Antibody variants against a Streptosporangiales carrier domain-containing protein

The surface that this antibody Fv covers is part helix and part loop. It belongs to a carrier domain-containing protein from Streptosporangiales, and it mixes acidic and other polar side chains with nonpolar ones, including leucines, prolines and a tryptophan.

Target sequence: MTAVPDPGPHADLRRWLIERVAVYLRRPPAEIDPTVKLRAYGLDSIHALSLCVDVEEAVGLLVEPTLAWDHPTIDDIAAHLADLLSGDRTGQGPADTD

Starting antibody: VH: QVQLQESGPGLVKPSETLSLTCTVSGFDMIDYGLHWVRQAPGKGLEWLGVILWDDLPFYNTPFTSRLTISVDTSKNQFSLKLSSVTAADTAVYYCARTNPAAFDHWGQGTLVTVSS VL: EIVLTQSPDFQSVTPKEKVTITCRASQSVSSSLHWYQQKPDQSPKLLIKHASTLESGIPSRFSGSGSGTDFTLTINSLEAEDAATYYCQQSLRVPRTFGQGTKLEIK

Numbering runs sequentially along each chain, and antibody residues are marked VH or VL. On the target, helices supply R39, S45, L49, W69, D70, H80, D83 and L84, while loops supply L62 through T66, H71 and P72. All structures and binding changes here are computed predictions, unconfirmed by measurement.

In the starting model, the VH CDR-H2 loop lies against the region around target S45, L49, P65 and W69, and CDR-H3 reaches target P72. The VL CDR-L3 loop faces the acidic target residues E64 and D70. Each trial mutates the baseline, meaning the best design so far, and is compared with it.

Trial 1. In this binder, VH W53Y with VL R96H is predicted to reduce binding sharply. In the baseline, VH W53 rests against target R39, L43, D44, S45, A48 and W69, and VL R96 forms a salt bridge with target D70. Tyrosine offers a smaller ring, and histidine is shorter than arginine and mostly uncharged, so it is unlikely to keep the bridge. The variant cannot be placed reliably on the target, and either mutation could be responsible. Neither is kept.

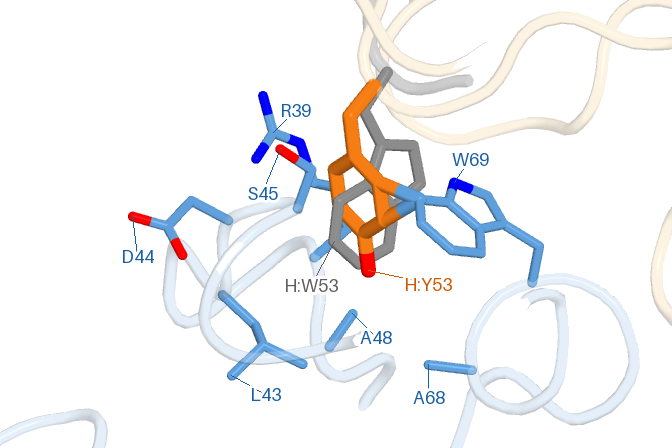
VH W53Y among target R39, D44, S45 and W69, with the old side chain gray, the new one orange and target residues blue. In every panel, a dashed line is a polar contact in that particular model; the text follows the consensus of the predictions, so the two can differ.

Trial 2. Introducing VH L52T and VL S31L lowers the predicted affinity for the target. VH L52 sits against target T66 and W69, whereas VL S31 has no lasting contact. Threonine is shorter and more polar than leucine and may cover the tryptophan less well. The variant's position is uncertain, however, and a cost from VL S31L cannot be excluded. The starting design remains the baseline.

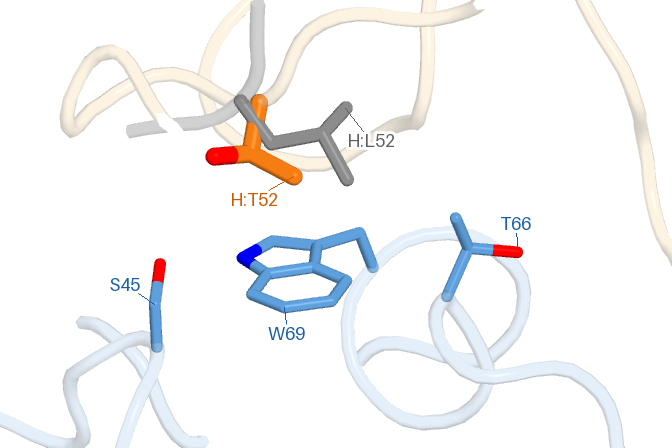
VH L52T beside target S45, T66 and W69.

Trial 3. With VH W53F, VH D55N and VH F58R, the computed affinity falls steeply. The mutations shrink the ring beside target W69, neutralize the aspartate that hydrogen-bonds to target S45, and put a charge where phenylalanine lay against target P65 and T66. No dependable complex emerges to show the new contacts. With so much of CDR-H2 changed at once, the loss cannot be assigned to one position, and the set is dropped.

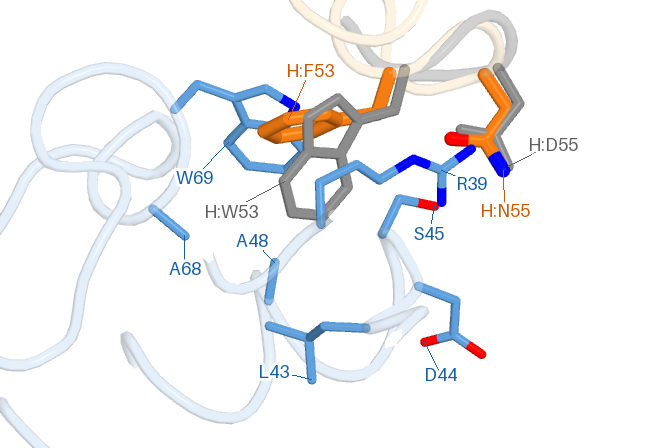
VH W53F and VH D55N, overlaid on the baseline pose near target R39, D44, S45 and W69.

Trial 4. On this prediction, VH D55I, VL L92T and VL V94I together would make binding weaker. Isoleucine cannot supply the side-chain hydrogen bond that VH D55 makes to target S45, which is one plausible cost. VL L92 only grazes target E64 and H80, and VL V94 bonds to E64 through its backbone, something isoleucine could in principle also do. The new arrangement is too uncertain to check this, and the baseline stands.

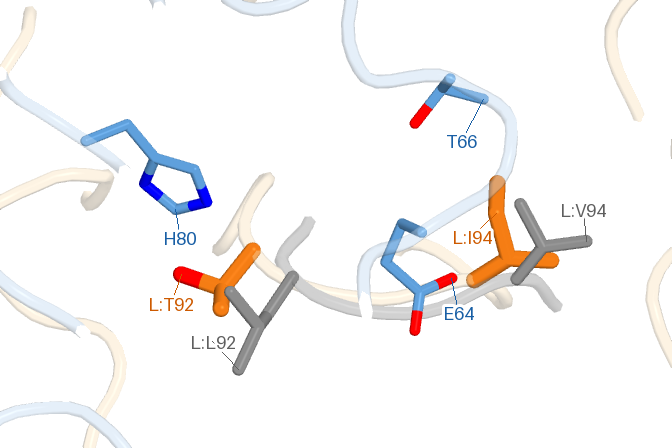
VL V94I and VL L92T with target E64, T66 and H80.

Trial 5. For VH L56D, the model expects binding to fall. This is a single mutation, so the effect belongs to this position. The leucine nestles against target S45 and L49. Although the aspartate's contacts are unresolved, a likely explanation is that a short, charged side chain gives up nonpolar contact with L49 and is costly to remove from water. Leucine stays.

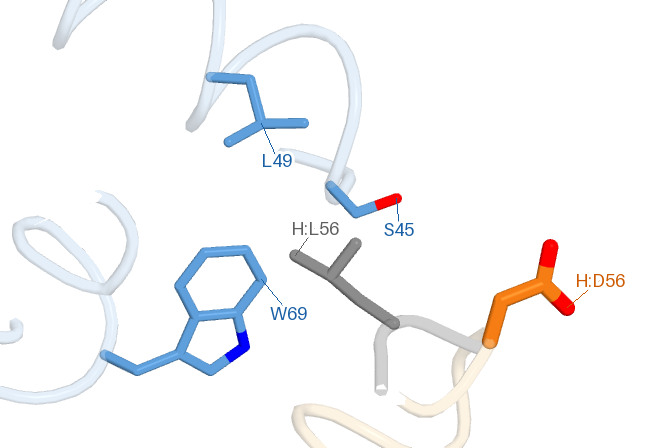
VH L56D near target S45, L49 and W69.

Trial 6. For the combination of VH W53K, VH P100W and VL R93N, the computed call is binding greatly weakened relative to the baseline. A flexible cation replaces the aromatic ring near the positive target R39, and a bulky tryptophan replaces the proline against target P72. Asparagine also removes the charge that VL R93 uses to pair with target E64. Any of these could hurt, and there is no trustworthy placement to help separate them. None is carried forward.

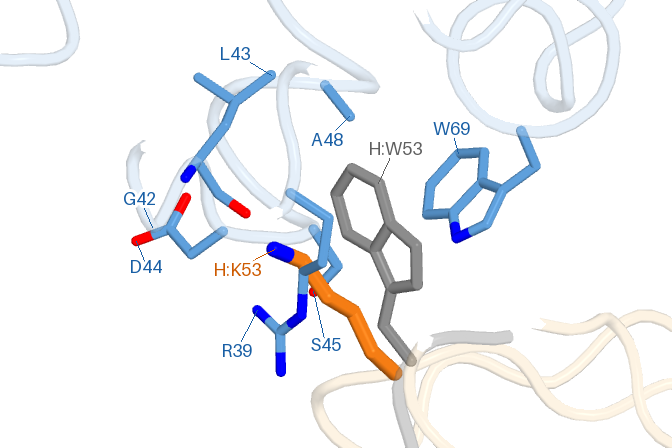
VH W53K, overlaid on the baseline pose among target R39, L43, D44 and W69.

Trial 7. In this binder, VL R93S with VL R96L is predicted to reduce binding severely. These arginines form salt bridges with target E64 and D70, respectively, and neither serine nor leucine can replace their charge. The variant has no clear binding geometry, but the result suggests that positive charge facing this acidic stretch matters. It does not tell us which arginine matters more, and both are retained.

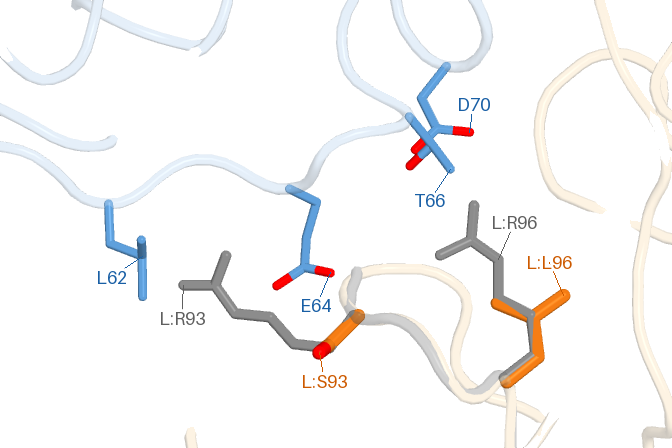
VL R93S and VL R96L, overlaid on the baseline pose with target L62, E64, T66 and D70.

Trial 8. Introducing VL S31Q and VL V94R raises the predicted affinity. VL R94 keeps the backbone hydrogen bond that valine made to target E64, adds a salt bridge to it, and lies along target E64 and P65. VL position 31 has no persistent contact before or after. The antibody also shifts: the VH I30 backbone bonds to target R39, VH D54 bonds to target S45, and VH A101 meets target D70, while VH W53 leaves target A48. The new charge pair is a plausible source of the gain, but the mutations are not tested separately. Both enter the baseline.

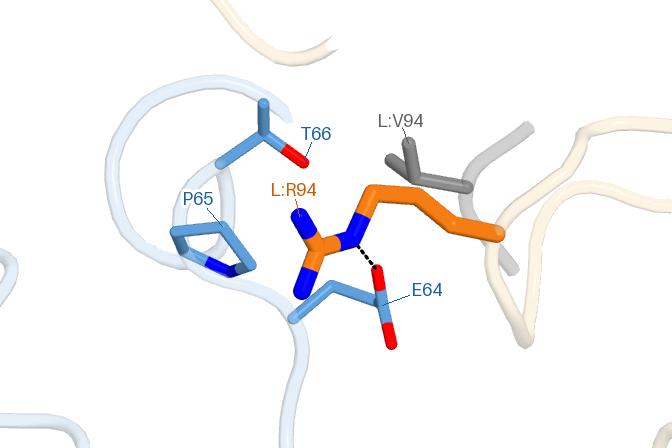
VL V94R beside target E64, P65 and T66.

Trial 9. With VH W53G, the modelled affinity rises. In the current baseline, the tryptophan's steady contact is with target W69 alone, and glycine scarcely reaches that residue. Meanwhile, the hydrogen bond to target S45 passes from VH D54 to VH D55. Lost contact does not by itself explain a gain, though glycine may let the loop settle more comfortably. The earlier replacements of VH W53 came with other mutations and preceded the shift, so they never established that the ring was needed. Glycine is carried forward.

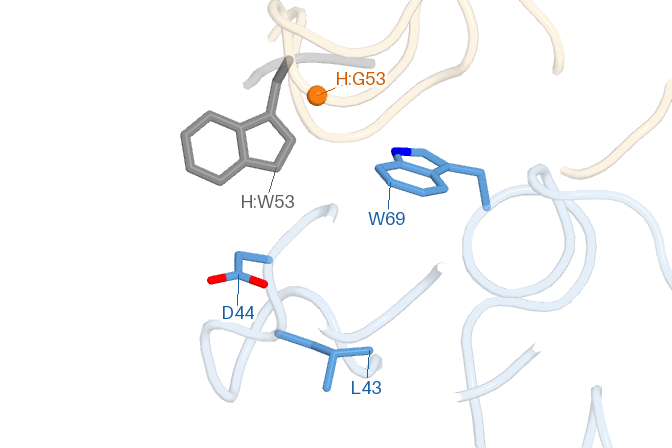
VH W53G with target L43, D44 and W69.

Trial 10. On this prediction, VH F58I would make binding much weaker. Both phenylalanine and isoleucine rest against target P65, so the contacts do not explain the loss. A flat aromatic face often suits a proline ring, but any such advantage may be particular to this baseline, which keeps VH F58.

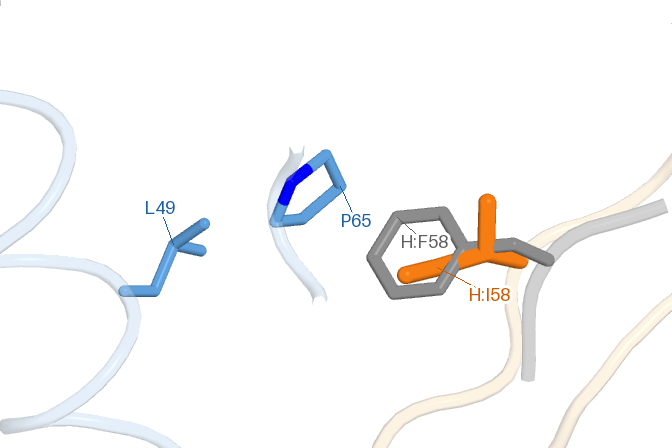
VH F58I beside target L49 and P65.

Trial 11. For VH L52I with VL R93Q, the model expects binding to fall a long way. VH L52 still lies against target T66 and W69, while VL R93 now leans on target L62 and hydrogen-bonds to its backbone. Isoleucine branches closer to the backbone than leucine, and glutamine has less reach than arginine and no charge. Either could spoil the fit, but the variant's contacts cannot be read with confidence. Both mutations are discarded.

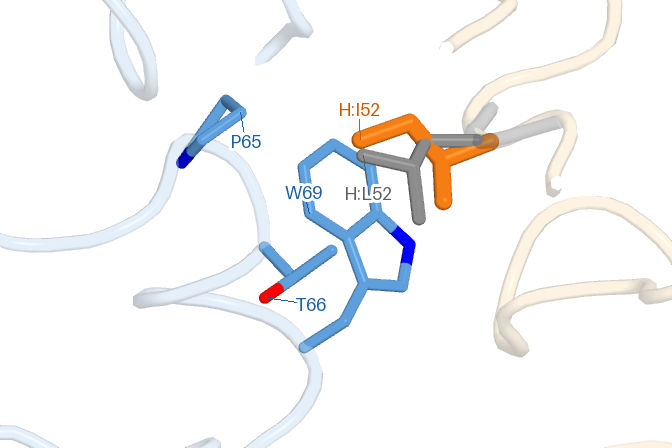
VH L52I, overlaid on the baseline pose near target P65, T66 and W69.

Trial 12. For VH I30L, VH Y32L and VH F58Y together, the computed call is binding about unchanged from the baseline. VH position 30 loses its contact with target R39 but keeps a backbone hydrogen bond to target W69. VH position 32 only brushes W69 in either form, and VH Y58 meets target P65 as phenylalanine did. The largely preserved contacts fit the outcome, although opposing effects could be cancelling. The baseline does not change.

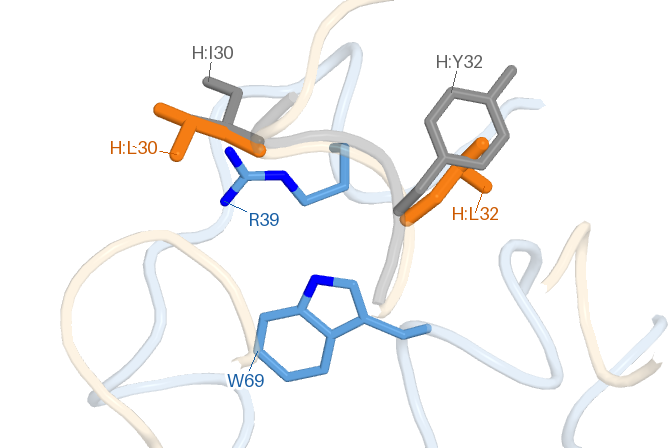
VH I30L and VH Y32L with target R39 and W69.

Trial 13. In this binder, VH F58Y with VL Q31S is predicted to reduce binding greatly. In the baseline, VH F58 sits on target P65 and VL Q31 just skims target D83; the variant has no well-defined placement. Because tyrosine was tolerated in trial 12, suspicion falls on the return to serine. Yet tyrosine had different partners there, and the glutamine's faint contact does not explain so large a loss. Neither mutation is adopted.

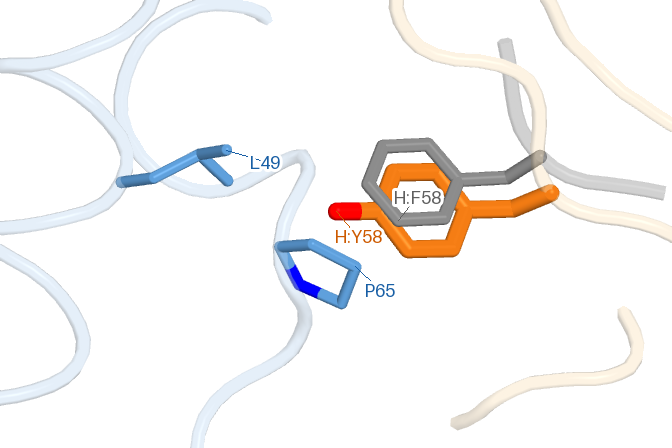
VH F58Y near target L49 and P65.

Trial 14. Introducing VH F58I, VH A101R and VL R94N raises the expected affinity. Where VH A101 simply touched target D70, arginine lies against D70 and H71 and hydrogen-bonds to the D70 backbone and to H71. VL N94 gives up the arginine's salt bridge and its contact with target P65, but stays against target E64, keeps the backbone bond, and adds hydrogen bonds to target E64 and T66. VL R93 regains its contact and salt bridge with E64. VH I58 remains on target P65. Since that mutation was very costly alone, the new polar contacts may outweigh its cost or change its setting. All three join the baseline.

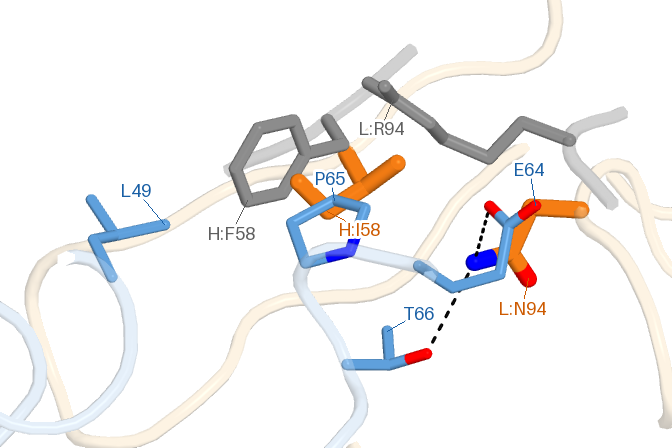
VL R94N and VH F58I with target L49, E64, P65 and T66.

Trial 15. With VH L52D and VH P100L, the predicted affinity falls sharply. Aspartate brings a charge to the position covering target T66 and W69. Leucine replaces the proline that fits against target D70 and P72 and may hold CDR-H3 in shape. Poorer nonpolar contact and a looser loop are both reasonable guesses, with no reliable complex to decide between them. The baseline is kept.

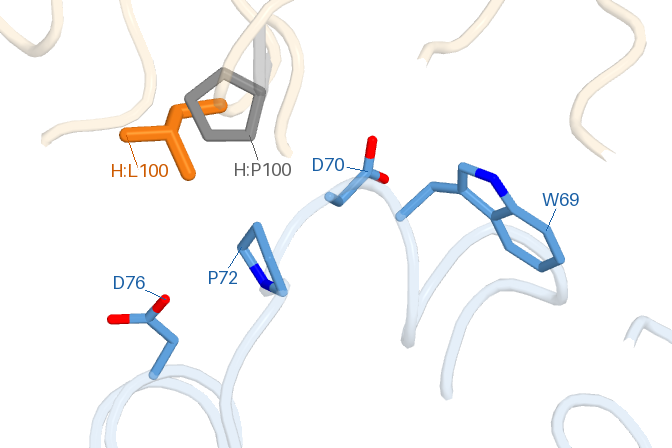
VH P100L, overlaid on the baseline pose near target W69, D70, P72 and D76.

The best design overall is the one from trial 14, which is predicted to bind far better than the start. It differs from the starting sequence by VH W53G, VH F58I, VH A101R, VL S31Q and VL V94N.

Final antibody: VH: QVQLQESGPGLVKPSETLSLTCTVSGFDMIDYGLHWVRQAPGKGLEWLGVILGDDLPIYNTPFTSRLTISVDTSKNQFSLKLSSVTAADTAVYYCARTNPRAFDHWGQGTLVTVSS VL: EIVLTQSPDFQSVTPKEKVTITCRASQSVSQSLHWYQQKPDQSPKLLIKHASTLESGIPSRFSGSGSGTDFTLTINSLEAEDAATYYCQQSLRNPRTFGQGTKLEIK

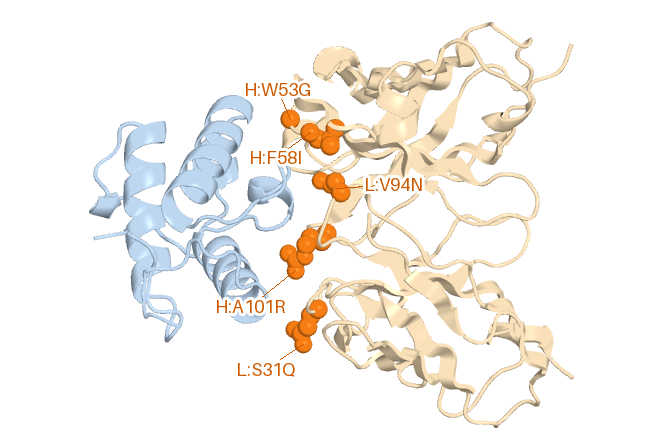
The whole final complex, with the target pale blue, the antibody pale orange and the side chains that differ from the start as orange spheres.

Along target E64 to H71, the predictions favor positive charge and hydrogen-bonding side chains. VL R93 pairs with target E64, VL R96 pairs with target D70, and VH R101 reaches target H71 and the D70 backbone. VL position 94 holds E64 through its backbone, and both arginine and asparagine there appear in designs with improved predicted binding.

Beside this polar network, the favored design has nonpolar side chains: VH L52 on target T66 and W69, VH L56 on target S45 and L49, and VH P100 on target D70 and P72. VH position 58 covers target P65, where phenylalanine is preferred in a direct comparison and isoleucine succeeds only in combination. VH D55 bonds to target S45, VH D31 forms a salt bridge with target R39, and the VH I30 backbone bonds to target R39 and W69. At VH position 53, glycine is favored over tryptophan in the shifted pose.

The predictions argue most directly against aspartate at VH position 56 and against VH F58I on its own. With less certainty, because the evidence comes from combined mutations, they also discourage removing the charges of VL R93 and VL R96 or replacing VH L52, VH D55, VH P100 or VL Q31.